Nanobody variants against divalent-cation tolerance protein CutA

The starting design is a 124-residue nanobody that meets the divalent-cation tolerance protein CutA with all three CDR loops. The structures and outcomes described here are computed predictions that have not been verified by measurement.

Target sequence: MEYIVIFATTPIEDGKKIAKHLIEGKTAVCVNVIPKVYSIFWWEGKIEECDEALLVIKTEKTRLDEVINSIKDIHPYEVPEIIAVSIIGGNKKYLDWLTESLAL

Starting design: EVQLVESGGGLVQPGGSLRLSCAASGFAIKGNTTIGWVRRAPGKGEELVARIYVFSETTSYADSVKGRFTISADISKNTAYLQMNSLRVEDTAVYYCAKFRRLVPGGFITIEYWGQGTLVTVSS

Folding the sequences together gives this model.
């Protein structure tokens, strides 16, 4: 089984609610919420800055499209940041738990 | 073709109540929707009255209406509502339903679609 971490940003006030939505929908098993990050980015030729929450979403690679769609269905941005990286390894018991939890 | 059709406006005495409805068509009100109400009084600019982000039910109100107006949305009826209590003469305006958008982080919330408006007149 291939596992991934998905990073997504949200408005600060919505991070915990969106994380719970993903868990309740069984598209993800564990979501960490970093309550405040600084987002610095180019927008229309200028550097913009805002505060956001960051979600660290753990799931199986086969769930990537489901997670993206689940976030897009409720996310207040039209173009939300949702990006994935591979988990190349980890604590076997933890990774086994991810698979077992999604199978229920 | 997106449409927002307001109803429930009319003439009411100070202290009275009205409930405005905004029936949406051409899109579904969903968790990702932000919808609300903007008003325009004679000779004045636009004022954001109330806005709701449906997923979290997070609301925003103009200071002038806090405690008197309540916004809600009903996904099953594809309709947003504005309950207006304790109405005052200064609430007299054309009330427009609006669908809002936010493209990216830090982007301003802007109005994507406007309704046609419904007149609310508060007078004795």

Numbering is sequential along each chain and follows no antibody scheme. In CDR1, Asn32 lies against the target's helical residues Lys72 to Ile74. In CDR2, Tyr53, Phe55 and Ser56 face a mostly helical surface that includes target Asp14, Lys17, Ile18, His21 and Ile74. CDR3, from Arg101 to Pro105, runs along the target's Tyr77 to Val79 loop and reaches its strand residues Phe41, Trp43 and Glu52. Each variant is compared with the parent sequence, meaning the best design so far.

1. With K30R, predicted binding holds steady. Lys30 in CDR1 only grazes target Asp73, and arginine makes no lasting contact with the target. Exchanging one positive side chain for another probably matters little at the rim of the interface. The parent sequence keeps lysine.

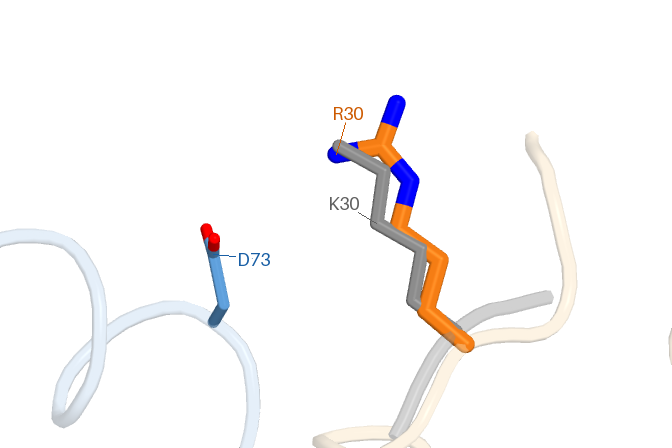
K30R beside target Asp73, with the old side chain in gray, the new one in orange and the target in blue. Throughout, dashed lines are the polar contacts of just the one model drawn; the text counts only contacts that most of the models share.

2. Checked in silico, F55Q/L103Y/G106L looks like a major downgrade. In the parent sequence, Phe55 rests on the target's helices, Leu103 touches target Trp43 and Glu78, and Gly106 brushes target Phe41 and Cys50. The variant cannot be placed reliably on the target. A lost aromatic ring or added bulk in CDR3 could be responsible, but the effects are not separated, and none of the mutations is kept.

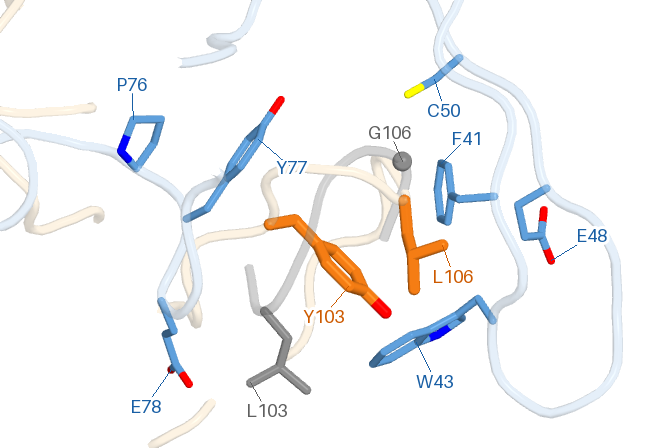
L103Y and G106L laid onto the parent's pose, near target Phe41, Trp43, Cys50 and Glu78.

3. Y53H, in CDR2, has a neutral influence on predicted binding. Histidine preserves tyrosine's hydrogen bond to the backbone of target Ile74 and its contact with Pro76. It no longer touches target Asp14, but binder Thr58 now hydrogen-bonds to that residue and leans on target Glu13, which may compensate. The mutation is not adopted here.

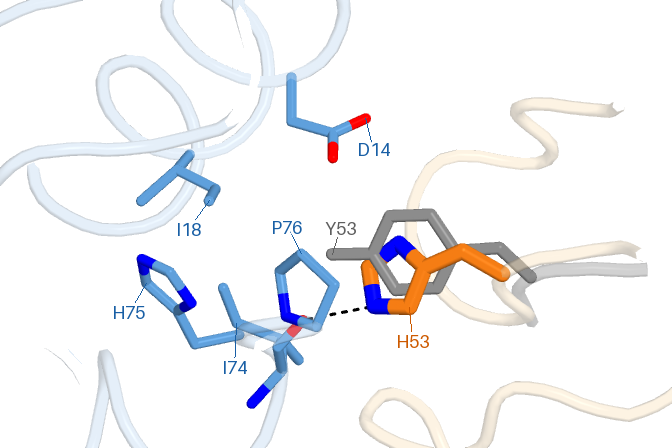
Y53H with target Asp14, Ile74 and Pro76.

4. What F55M does is sharply reduce predicted binding. The ring of binder Phe55 nestles among target Lys17, Ile18, His21 and Ile74, whereas the methionine variant has no dependable bound structure. Methionine is also hydrophobic, so the patch seems to need the flat, rigid shape of the ring as well. Phe55 stays.

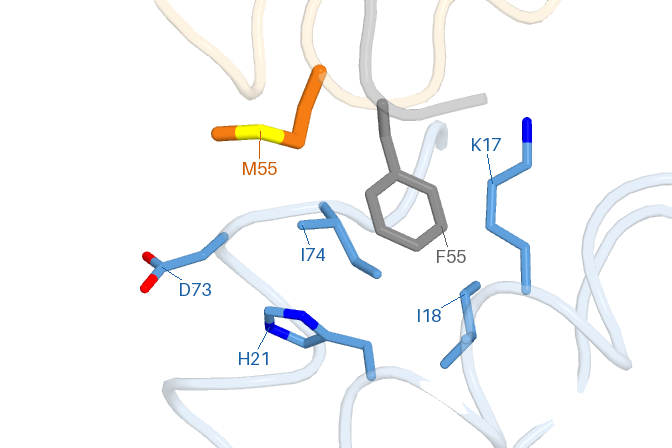
F55M among target Lys17, Ile18, His21 and Ile74.

5. With N32M/F55M/V104W, modelled binding weakens greatly. The mutations remove the Asn32 amide that bonds to the backbone of target Lys72, replace the Phe55 ring, and enlarge Val104 where it meets target Trp43. How the variant sits is uncertain. F55M is very costly alone, so little can be inferred about the other two mutations. The parent sequence is unchanged.

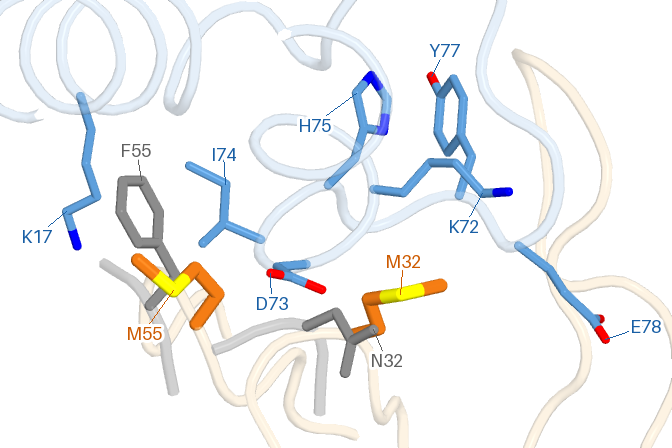
N32M and F55M with target Lys17, Lys72, Asp73 and Ile74.

6. In silico, N32R/F55T/E112K looks like a severe downgrade. Binder Glu112 lies near target Glu78, so lysine could in principle relieve a repulsion. However, the variant also gives up the Asn32 amide and the Phe55 ring, both of which engage the target's helices, and no convincing complex emerges. Any benefit of the charge reversal is hidden, and all three mutations are dropped.

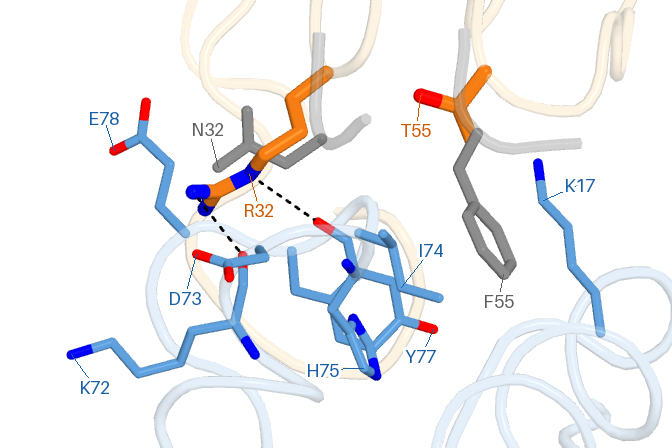
N32R and F55T with target Lys17, Lys72, Asp73 and Ile74.

7. S56Y, in CDR2, is predicted to strongly disfavor binding. Binder Ser56 sits against target Lys17 and hydrogen-bonds to it through its own backbone. The tyrosine variant has no settled placement, perhaps because this close approach leaves no room for a ring. Serine is retained.

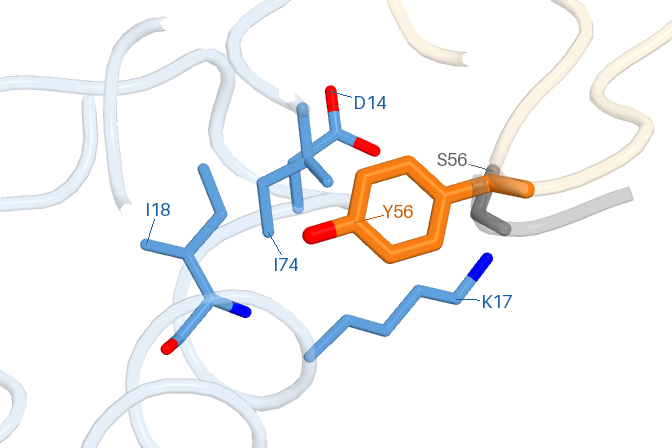
S56Y near target Asp14, Lys17 and Ile18.

8. What F55Y does is cut computed binding steeply. Tyrosine adds only a hydroxyl to binder Phe55, yet the complex can no longer be modelled with confidence. The ring's site beside target Ile18 and Ile74 may be too tight for the extra atom, or may bury it without a hydrogen-bond partner. The parent sequence stands.

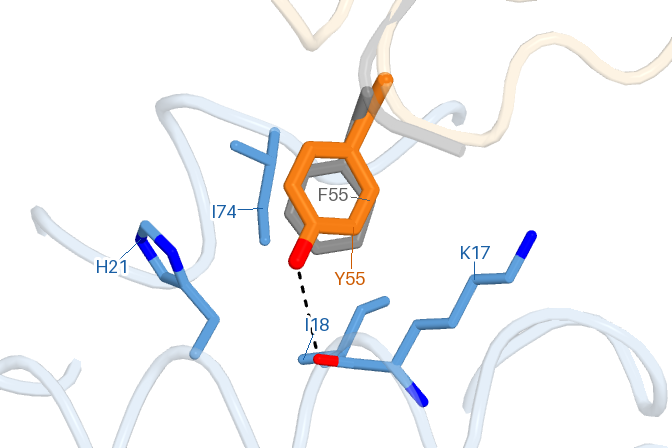
F55Y among target Lys17, Ile18, His21 and Ile74.

9. With Y53F, expected binding stays about the same. Removing the hydroxyl costs the hydrogen bond to the backbone of target Ile74, but the ring still lies on target Asp14 and Pro76 and now touches His75 too. That bond appears dispensable as long as a ring fills the space. The mutation is not carried forward.

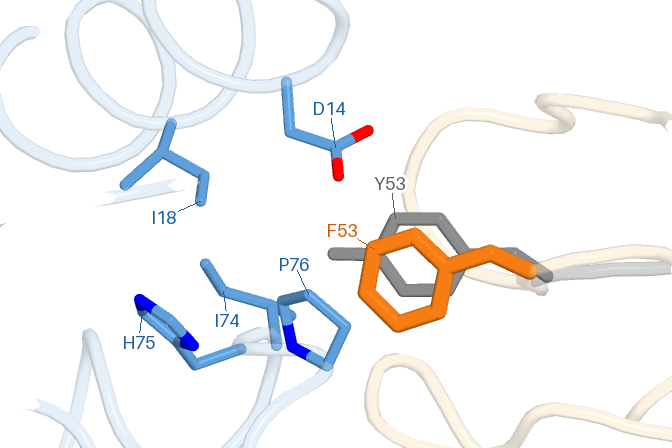
Y53F with target Asp14, Ile74, His75 and Pro76.

10. Checked computationally, F55L looks like a large step down. Leucine yields no trustworthy arrangement to replace the contacts of binder Phe55 with target Lys17, Ile18, His21 and Ile74. As with methionine, hydrophobicity alone seems insufficient, and a smaller, branched side chain probably cannot cover the same surface. Phe55 remains.

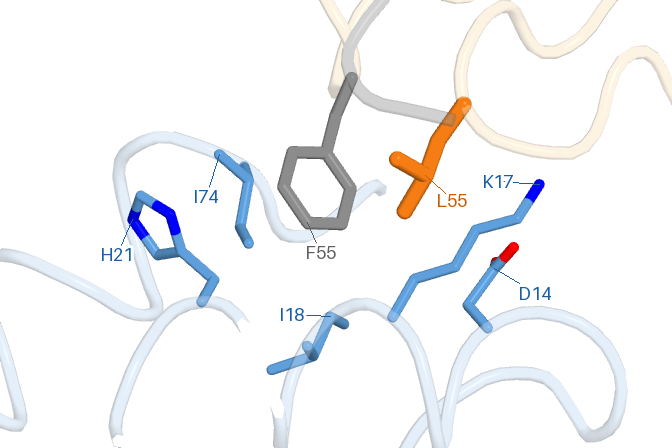
F55L among target Lys17, Ile18, His21 and Ile74.

11. N32R/F55L/R102M, spanning all three CDRs, heavily disfavors binding in the prediction. Besides altering the binder's helix contacts at Asn32 and Phe55, it replaces Arg102, which lies against target Tyr77. The variant's position on the target is unresolved. F55L could account for the loss by itself, so the other mutations cannot be judged. None is kept.

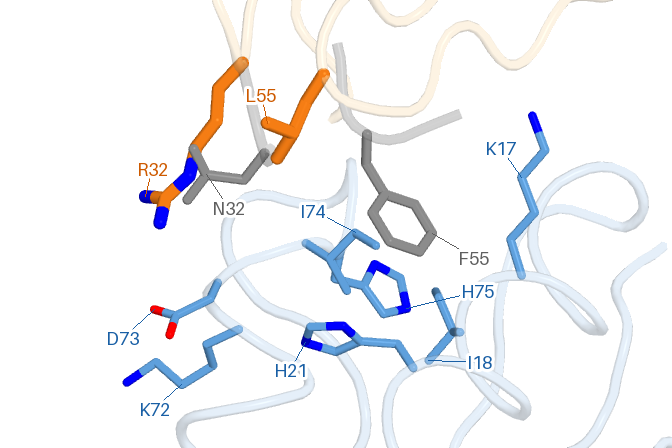
N32R and F55L with target Lys17, His21, Lys72, Asp73 and Ile74.

12. What N32I does is greatly lower predicted binding. Binder Asn32 hydrogen-bonds through its side chain to the backbone of target Lys72, pairs backbone to backbone with Asp73, and touches Ile74. With isoleucine, no reliable complex is found. Its nonpolar side chain cannot replace the amide's bond, and its branching may also disturb the backbone pairing. Asparagine stays.

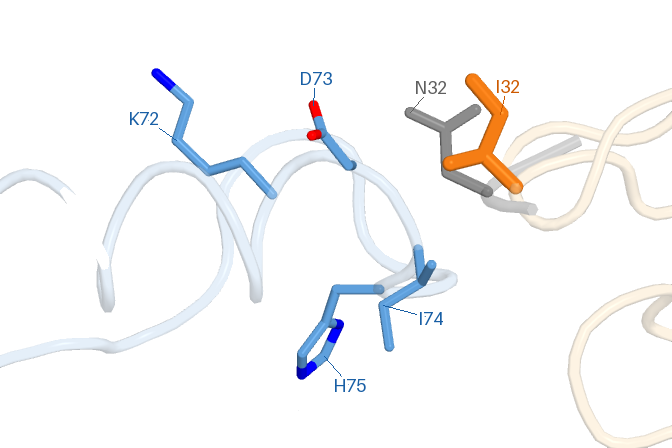
N32I beside target Lys72, Asp73, Ile74 and His75.

13. With P105K, predicted binding improves. Binder Pro105 touches target Phe41, Glu52 and Tyr77. Lysine keeps these contacts, reaches target Cys50, and forms salt bridges with Glu52 and Glu81. The site plausibly suits lysine because its hydrocarbon stem can pass the aromatic rings while its charged tip meets the acids. Elsewhere, binder Tyr53 gains packing against target Ile74, and binder Phe108 against target Trp43. This variant becomes the parent sequence.

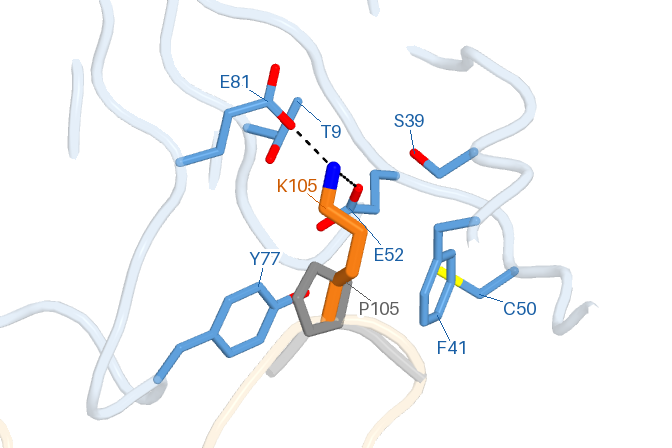
P105K with target Phe41, Cys50, Glu52, Tyr77 and Glu81.

14. In silico, T34I/Y53H/L103V looks like an upgrade. Binder Thr34 has no stable contact, whereas Ile34 rests on target Pro76. His53 keeps the bond to the backbone of target Ile74 and the contact with Pro76, but loses packing against Asp14 and Ile74. Val103 gives up leucine's packing with target Trp43 and Glu78 while preserving the backbone bonds to Glu78 and Val79. Binder Ser56 also stops packing against target Lys17. The new nonpolar contact from Ile34 is a possible source of the gain, but no variant isolates it. All three mutations enter the parent sequence.

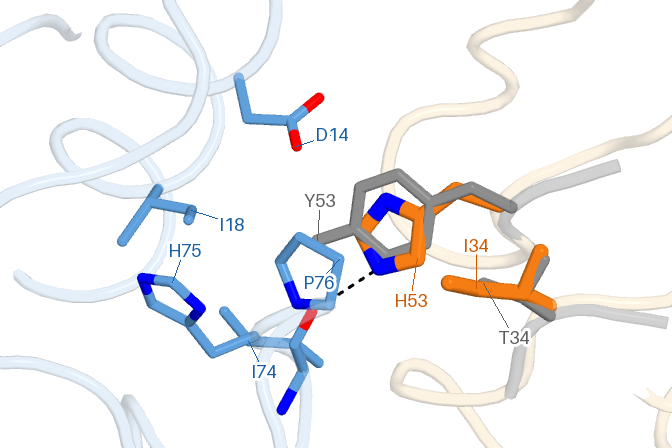
Y53H and T34I with target Asp14, Ile74 and Pro76.

15. S56W, in CDR2, strongly disfavors modelled binding. In the current parent sequence, Ser56 hydrogen-bonds to target Asp14 and, through its backbone, to target Lys17. Tryptophan leaves the binder without a credible placement. Together with the tyrosine result, this suggests that large rings do not fit here. Serine stays.

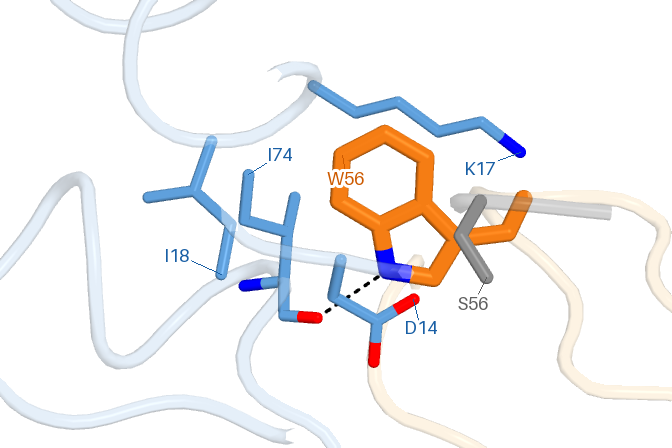
S56W near target Asp14, Lys17 and Ile18.

16. What V104M does is boost predicted binding. Binder Val104 touches only target Trp43, while methionine touches both Trp43 and Val79. Its longer, flexible side chain probably covers more of this nonpolar surface. The mutation joins the parent sequence.

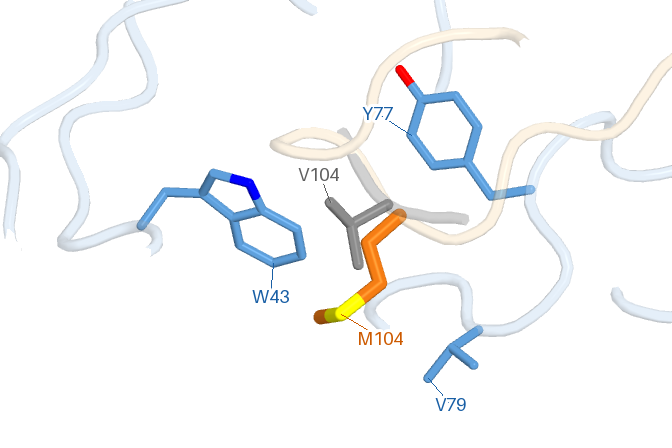
V104M with target Trp43, Tyr77 and Val79.

17. With T58S/R102Y/M104V, predicted binding weakens sharply. Binder Ser58 keeps threonine's contacts with target Glu13 and Asp14. Tyr102 keeps arginine's contacts with target Tyr77 and Glu78 and adds Pro76, while Val104 loses target Val79. Undoing the methionine gain probably contributes, but the contacts do not explain so large a drop. The mutations are not kept.

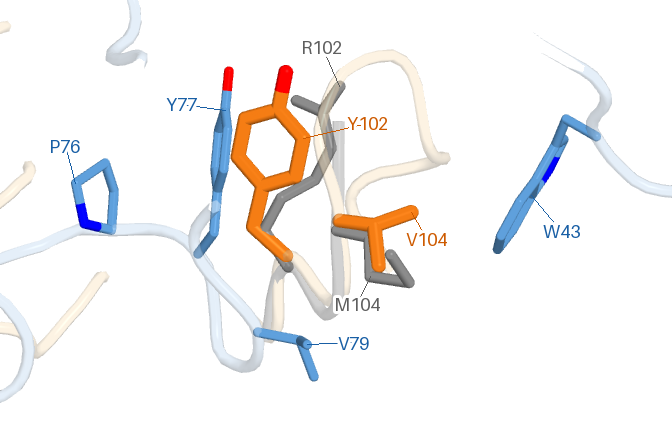
R102Y and M104V with target Trp43, Pro76, Tyr77 and Val79.

The best design overall is variant 16, which carries T34I/Y53H/L103V/V104M/P105K relative to the start. It is predicted to bind far better than the starting design, and its interface is modelled with confidence.

Final design: EVQLVESGGGLVQPGGSLRLSCAASGFAIKGNTIIGWVRRAPGKGEELVARIHVFSETTSYADSVKGRFTISADISKNTAYLQMNSLRVEDTAVYYCAKFRRVMKGGFITIEYWGQGTLVTVSS

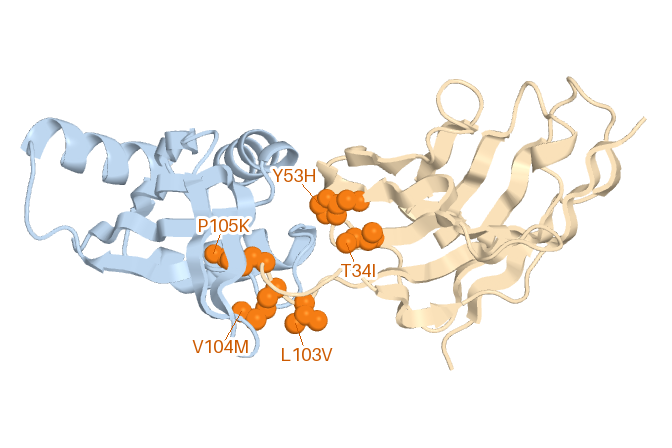
The whole final complex, with the target in pale blue, the binder in pale orange and the side chains that differ from the start as orange spheres.

On the helical side of the CutA site, the predictions favor Phe55 against target Lys17, Ile18, His21 and Ile74, the Asn32 amide against the target backbone, and a small Ser56 beside target Asp14 and Lys17. Binder position 53 accepts tyrosine, phenylalanine or histidine next to target Pro76, which binder Ile34 also touches in the best design.

Along the target's loop and strands, they favor a CDR3 whose positions 102 and 103 keep their backbone bonds to target Glu78 and Val79, with binder Arg101 pairing with Glu78. Position 104 benefits from a long nonpolar side chain spanning target Trp43 and Val79. Position 105 benefits from a lysine that reaches target Glu52 and Glu81 and, in the final design, also hydrogen-bonds to target Thr9.

The predictions argue against replacing binder Phe55, even with tyrosine, leucine or methionine, and against isoleucine at position 32 or bulky aromatic side chains at position 56.